# Substitutions in a minibinder against an FDX-ACB domain

The target was the FDX-ACB domain of the phenylalanine–tRNA ligase beta subunit from Desulfotalea psychrophila.

Target sequence: PVYPAVKRDIALVVPASISAGELLATVRSSRDKLMEYAEIFDVFEGGKIQKGYKSVAVSITYRSQTKTLTEKNVEKSHSKIVSLLTDRFGGSFR

Starting binder sequence: MDQRELIRAVFDKFPMADVLVPYEDPRTLLIKTDGTLEDMEEFRGIVEGRADQRFAVRLFDLDGNEILRFELEARNR

The two are predicted to dock like this:
Amino acid sequence: PVYPAVKRDIALVVPASISAGELLATVRSSRDKLMEYAEIFDVFEGGKIQKGYKSVAVSITYRSQTKTLTEKNVEKSHSKIVSLLTDRFGGSFR
Amino acid sequence: MDQRELIRAVFDKFPMADVLVPYEDPRTLLIKTDGTLEDMEEFRGIVEGRADQRFAVRLFDLDGNEILRFELEARNR
Repeated sequence: PVYPAVKRDIALVVPASISAGELLATVRSSRDKLMEYAEIFDVFEGGKIQKGYKSVAVSITYRSQTKTLTEKNVEKSHSKIVSLLTDRFGGSFR
Repeated sequence: MDQRELIRAVFDKFPMADVLVPYEDPRTLLIKTDGTLEDMEEFRGIVEGRADQRFAVRLFDLDGNEILRFELEARNR
């Protein structure tokens, strides 16, 4: 049987020197058991973003092969990914 | 293929690339990668003919030199 996926987005404002690909690779390296898929869907600078910085938007899809996920299941996994990104790259959430 | 799918295709081909969509030119993708010209032409082949709207794609090496530039046209033929 296929259980429902849960999607969560992260938008980080990081120094422009940070490679978007390096950020995505870091998300994927977590090897979180619930993370099925992660992708960057937007990277931009200018507008309201401080000079020298850019916004990177990541979408993460969580799914269990054994059960329908609860909010607490997803929060545990997602907070771990968020901490990994802030520990590695700093940044602020948009 | 929309912008989100195009960005996905970039990372599928160039996992460590840096990608930027300029605020004032949101239909342009600036891509910096250590890929070769051959890799960049392969990428063009993968995405050409599949776009839902016009995009400009500009690919650069790690030193910032533009190596390949092309436009994708909307596929409503």

Every structure and every effect on binding described here was computed, not measured.

1. The first trial made two substitutions in the starting binder, P to R at position 15 and L to W at position 20. P15, in a loop, had grazed target G21, while L20, on the first strand, had rested against target V43, F44 and E45. The pair was predicted to be very harmful, and no reliable bound arrangement emerged. Losing the proline may have loosened the loop, or tryptophan may have been too bulky, but the effects could not be separated. The starting design remained the template, the basis for further trials.

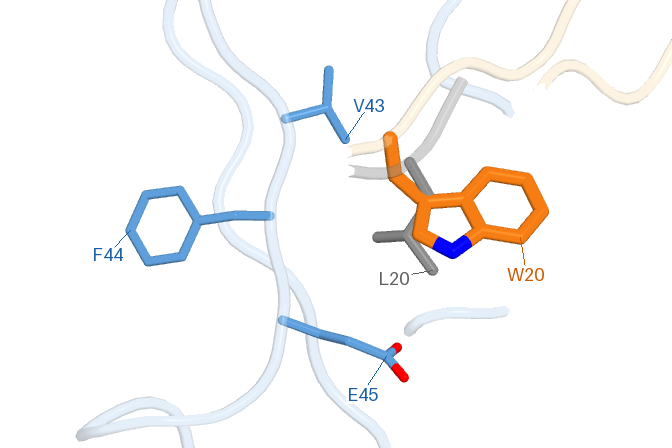
L to W at position 20, overlaid on the template's pose, with the old side chain gray, the new one orange, and target V43, F44 and E45 blue. The close-ups each come from a single predicted structure, whose polar contacts are dashed; only those that persist from model to model count as bonds in the text.

2. The substitution P to K at position 22 replaced a first-strand residue that had only brushed target E45. It was predicted to be helpful and entered the template. The lysine lay against E45, binder V21 gained a backbone hydrogen bond with that same residue, and binder L20 traded contact with target V43 for K54. Removing proline probably let the strand pair more fully with the target, and a positive charge may have suited the nearby glutamate.

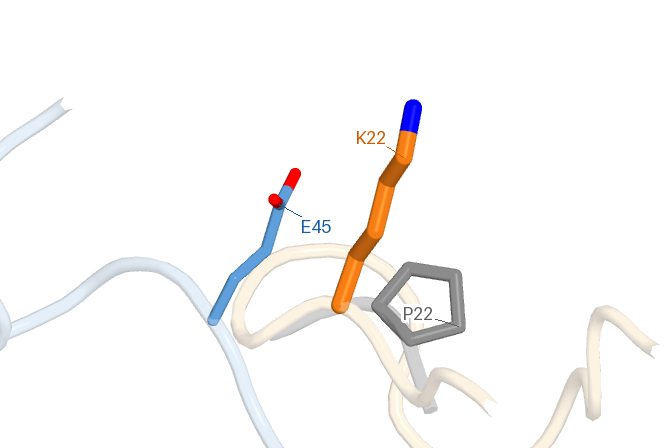
P to K at position 22, beside target E45.

3. Next came D to E at position 18, on the first strand. The aspartate had touched target S19, hydrogen bonded to the backbone of target A20 and formed a salt bridge with target K54. Although it preserved the charge, the substitution was predicted to be severely harmful, and the binder could not be placed with confidence. These polar contacts probably depended on a precise reach, which one extra methylene group upset.

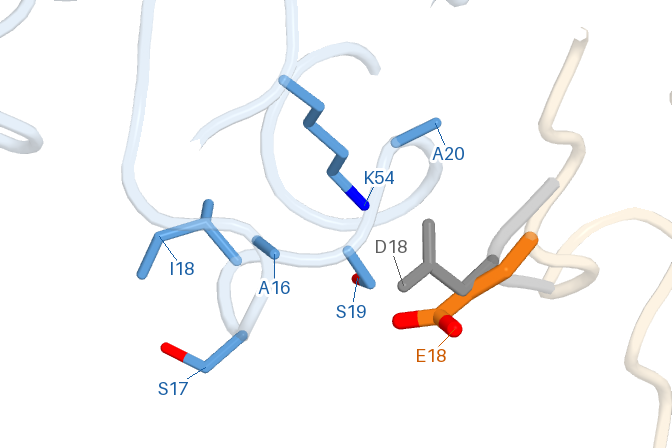
D to E at position 18, with target residues including S19, A20 and K54.

4. This trial tested Y to W at position 23, a loop residue that had lain against target F44, G46 and G47 and shared a backbone hydrogen bond with target E45. The predicted effect was very harmful. No dependable complex was obtained, so any explanation was tentative, but the larger double ring may have fitted this surface poorly.

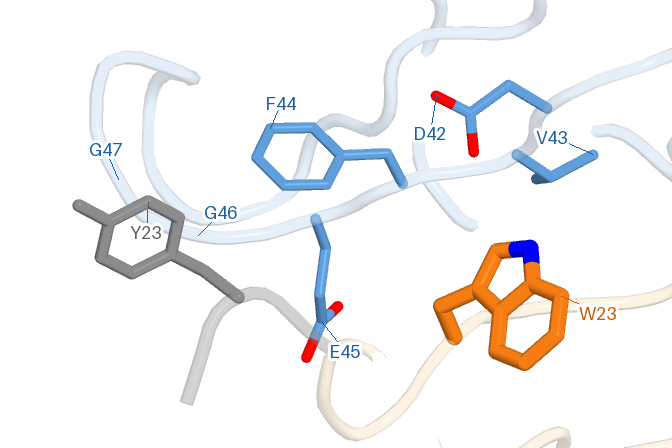
Y to W at position 23, overlaid on the template's pose beside target D42 through G47.

5. With K to A at position 22, the binder gave up the side chain that had leaned on target E45. This was predicted to be harmful. Alanine made no lasting target contact, and binder V21 and Y23 both lost their backbone hydrogen bonds with E45, although binder L20 and V21 gained contact with target V43. The benefit in trial 2 therefore seemed to involve the lysine itself, beyond the removal of proline, and K22 was retained.

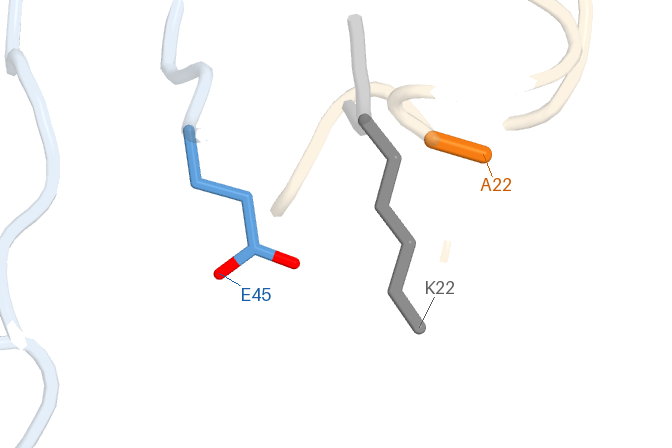
K to A at position 22, beside target E45.

6. The substitution Y to N at position 23 removed the ring that had contacted target F44, G46 and G47. It was predicted to be harmful, though less so than tryptophan. Asparagine kept the backbone hydrogen bond with target E45 and still met both glycines, but no longer reached F44. Tyrosine plausibly offered a useful size between the two replacements.

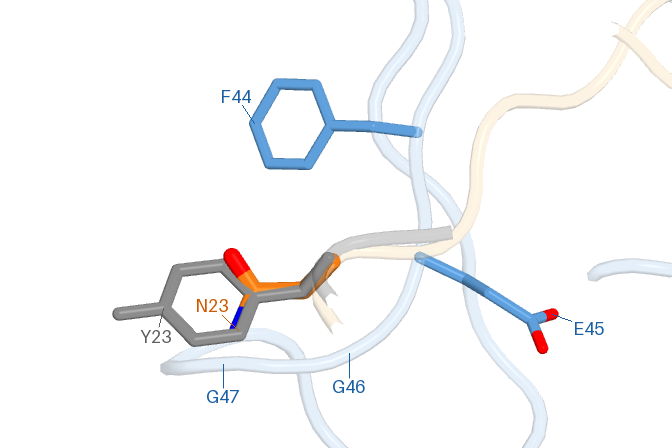
Y to N at position 23, with target F44, E45, G46 and G47.

7. On the first strand, V to T at position 19 altered a residue that had made only glancing contact with target A20 and V43. The substitution was predicted to be highly harmful. The binder adopted a different pose, with the threonine just reaching target A11, L12 and V13. Because threonine resembles valine in shape but carries a hydroxyl, a nonpolar side chain may have been needed to hold this strand in position.

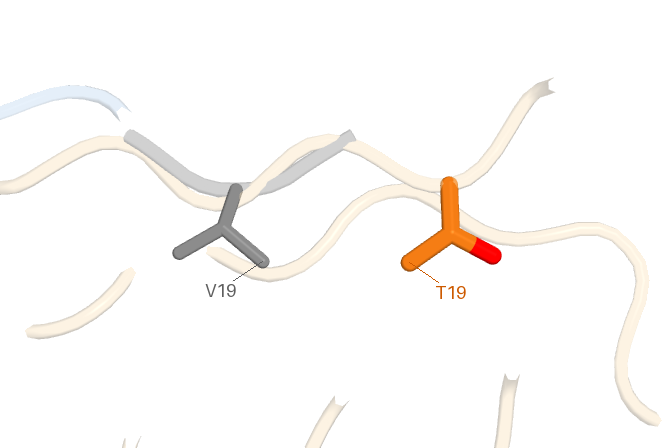
V to T at position 19, with the template binder overlaid on the variant's pose.

8. Here P to L at position 15 was tried alone, at the loop residue that had skimmed target G21. It was predicted to be very harmful and yielded no trustworthy placement of the binder. So faint a contact hardly explained the result. Proline restricts the backbone and may have shaped the loop leading into binder residues 16 to 18, a reading also consistent with trial 1.

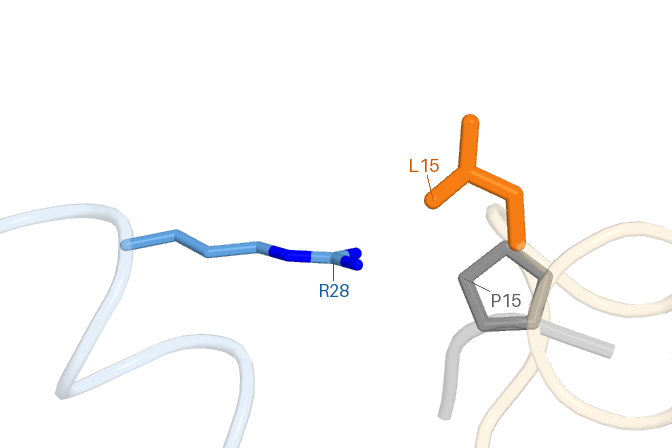
P to L at position 15, overlaid on the template's pose near target R28.

9. This trial combined R to L at position 8 with L to D at position 20. R8, on the first helix, had formed a salt bridge with target E39, and L20 had contacted target F44, E45 and K54. Together they were predicted to be strongly harmful. L8 touched E39 without pairing with its charge, and D20 set a negative charge beside E45. New contacts elsewhere, including a salt bridge from binder K22 to E45, did not compensate. Either electrostatic change could have been responsible, or both.

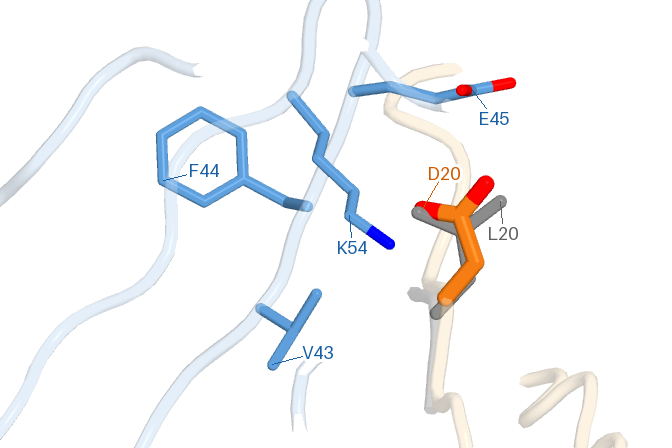
L to D at position 20, with target V43, F44, E45 and K54.

10. Also on the first helix, R to L at position 4 replaced a residue that had formed a salt bridge with target E39 and rested on target F41, while sitting near the like charge of target K7. The substitution was predicted to be very harmful, leaving the bound arrangement uncertain. The arginine's favorable contacts apparently outweighed any repulsion from K7, and a shorter, uncharged side chain could not stand in for it.

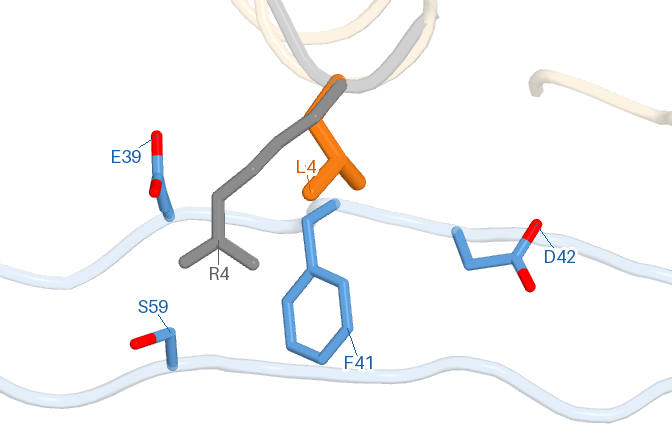
R to L at position 4, overlaid on the template's pose with target E39, F41, D42 and S59.

11. Two substitutions came together, A to S at position 17 and V to L at position 19. A17, in the loop, had shared a backbone hydrogen bond with target G21, and V19 had lightly touched target A20 and V43. The combination was predicted to be severely harmful, and no convincing complex resulted. Both positions flanked binder D18, so either substitution might have disturbed its alignment.

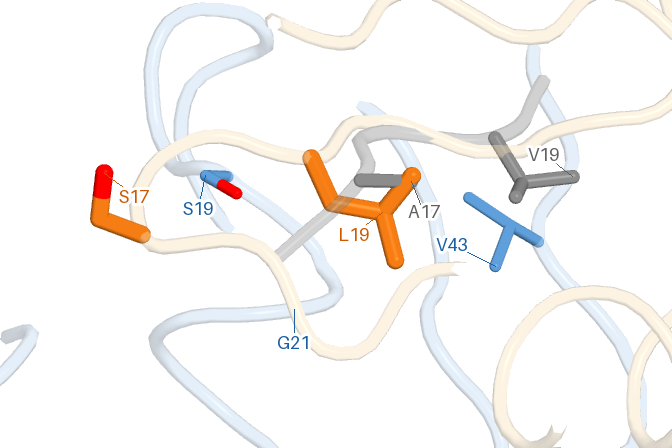
A to S at position 17 and V to L at position 19, overlaid on the template's pose with target S19, G21 and V43.

12. The substitution D to N at position 18 revisited the aspartate that had engaged target S19, the A20 backbone and K54. It was predicted to be very harmful, with no reliable pose. Asparagine has nearly the same size but cannot form a salt bridge. Taken with trial 3, this suggested that the position needed both a negative charge and a short side chain.

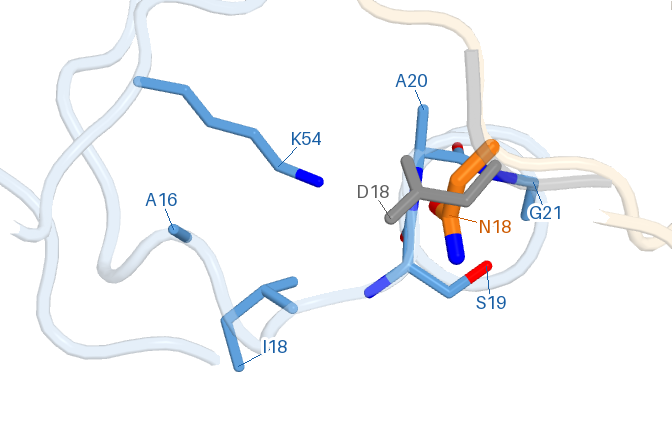
D to N at position 18, overlaid on the template's pose with target residues including S19, A20 and K54.

13. This trial paired D to N at position 2 with Q to R at position 53, two loop positions without steady target contact. The pair was predicted to be helpful, and both substitutions joined the template. Neither new residue engaged the target, so the contacts did not explain the gain. Both made the binder's net charge more positive, which might have suited a site rich in acidic residues, but neither was tested alone.

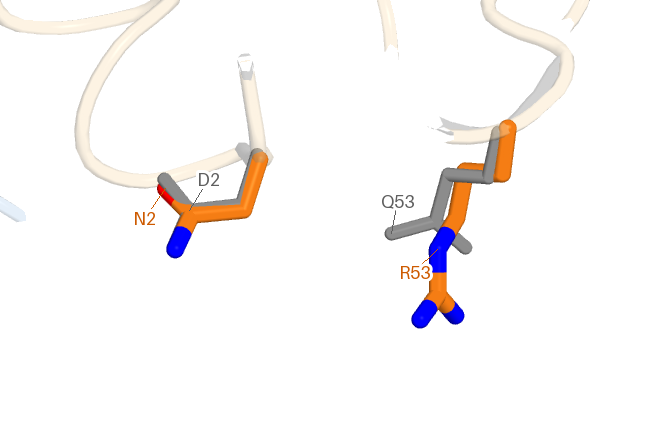
D to N at position 2 and Q to R at position 53, with no target residue near enough to draw.

14. Next, A to L at position 17 enlarged the loop residue whose backbone had bonded to that of target G21. A very harmful effect was predicted, and the binder had no well-defined position on the target. A small side chain may have best suited the loop's shape where the two backbones met, although no particular clash was established.

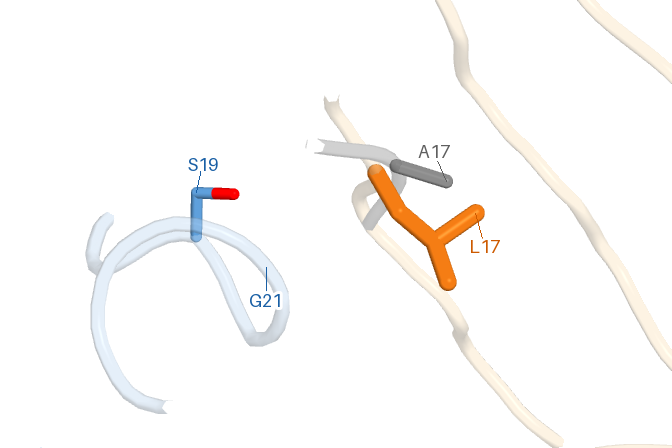
A to L at position 17, overlaid on the template's pose with target S19 and G21.

15. The substitution D to E at position 25 lengthened a loop residue that had made no persistent target contact. It was predicted to be very helpful and was carried into the template. Binder E25 also stayed clear of the target, but binder Q3 gained hydrogen bonds to target D42 and the F41 backbone, and binder R4 settled against target E39. Meanwhile, binder L20 lost contact with target K54, and binder V21 and K22 respectively lost a backbone bond and close packing with target E45. A shift that seated the first helix better may have accounted for the gain, though how E25 would cause it was unclear.

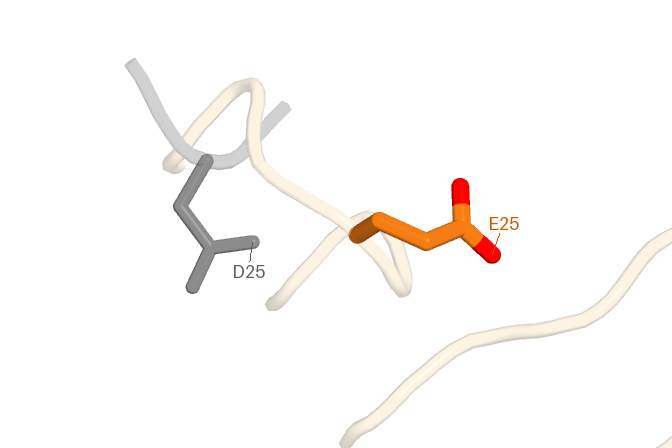
D to E at position 25, with the template binder overlaid on the variant's pose.

16. This trial joined R to I at position 8 with A to M at position 17. R8 had paired with the charge of target E39, and the A17 backbone had hydrogen bonded to target S19 and G21. The two were predicted to be highly harmful together. M17 kept both bonds, so a larger residue could be accommodated there, while I8 touched E39 without a salt bridge. Binder R4 lost its packing against E39 and came near target K7, binder M16 lost contact with G21, and binder K22 lost the salt bridge it had with target E45 in this template. As in trial 9, removing R8 was a plausible but unisolated cause.

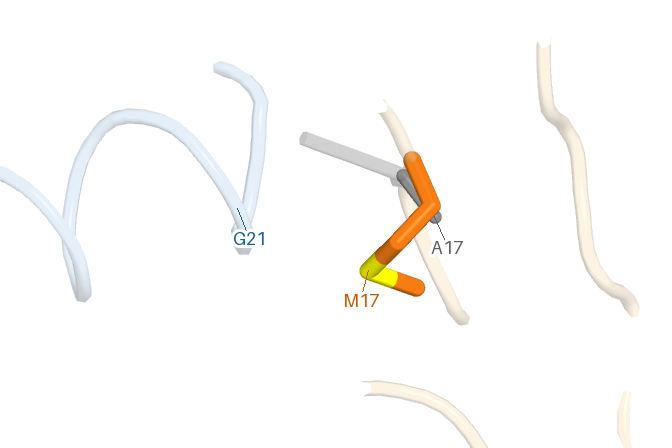
A to M at position 17, beside target G21.

17. The substitutions here were L to K at position 20 and Y to H at position 23. In the current template, L20 had covered target V43, F44 and E45, while Y23 had touched and hydrogen bonded to target D42. The pair was predicted to be harmful. H23 kept that bond and contacted F44. K20 formed a salt bridge with E45 but left V43 and F44, and binder K22 lost its own bridge to E45. The binder may have merely exchanged one salt bridge for another while giving up nonpolar contact, though the histidine could also have contributed.

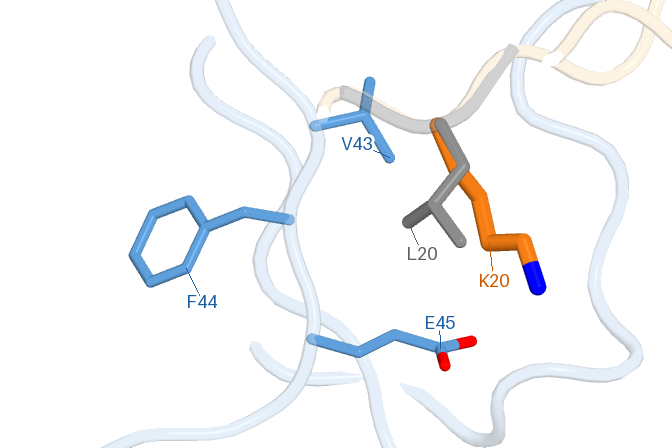
L to K at position 20, with target V43, F44 and E45.

18. The substitution M to T at position 16 shortened a loop residue that had lain against target G21 and E22 and made a backbone hydrogen bond to target S19. It was predicted to be harmless, with essentially no change, and the template kept methionine. Threonine preserved the hydrogen bond but lost the packing, suggesting that the backbone mattered more here than the side chain.

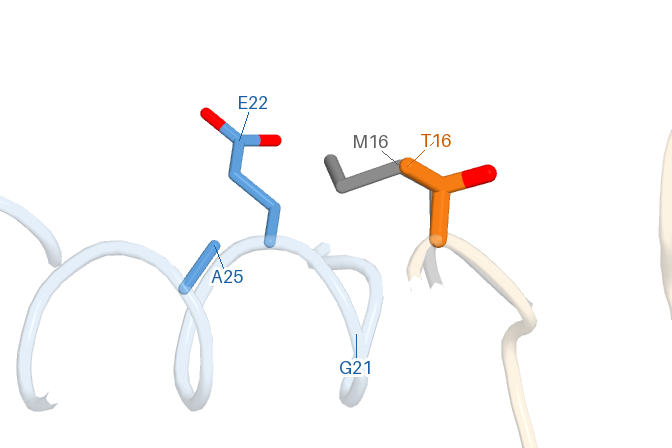
M to T at position 16, with target G21, E22 and A25.

The best design was the template from trial 15, predicted to be far better than the start. It carried D to N at position 2, P to K at position 22, D to E at position 25 and Q to R at position 53, and its interface was modelled with confidence.

Final binder sequence: MNQRELIRAVFDKFPMADVLVKYEEPRTLLIKTDGTLEDMEEFRGIVEGRADRRFAVRLFDLDGNEILRFELEARNR

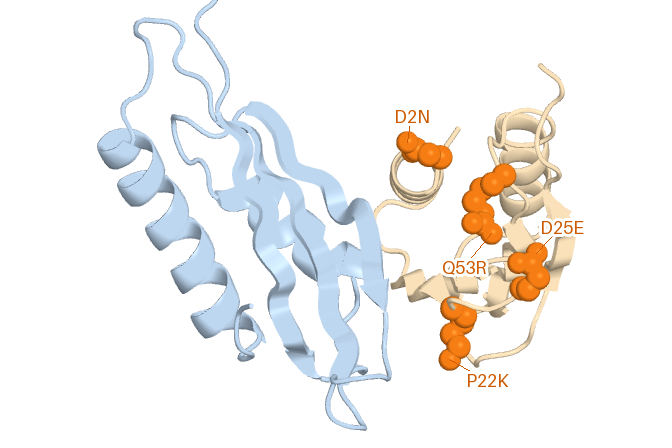
The whole final complex, with the target pale blue, the binder pale orange and the side chains that differ from the start as orange spheres.

Overall, the predictions favored a binder that engaged this target through a helix, a loop and a strand. On the binder's helix, they favored arginines at positions 4 and 8 facing target E39, with the firmer evidence for R4. Binder Q3 supplied hydrogen bonds to target F41 and D42. Binder I7 and F11 covered a nonpolar patch formed by target A20, G21, L24, I40 and F41, although positions 3, 7 and 11 were never varied.

In the binder's loop and strand, the predictions favored proline at 15, alanine at 17, the short, charged aspartate at 18 and valine at 19. Backbone hydrogen bonds tied this stretch to target S19 and G21, and binder V21 to target V43, while position 16 tolerated threonine. Further along, the preferred binder residues were leucine at 20 over target V43 and F44, lysine at 22 beside target E45, and tyrosine at 23, though position 20 was never varied alone.

The predictions disfavored removing the positive charges facing target E39 and E45, altering the length or charge of binder D18, and even conservative substitutions at binder positions 19 and 23. They favored keeping that core intact and varying the loops outside it, where N2 with R53, and especially E25, were computed to help without steadily touching the target.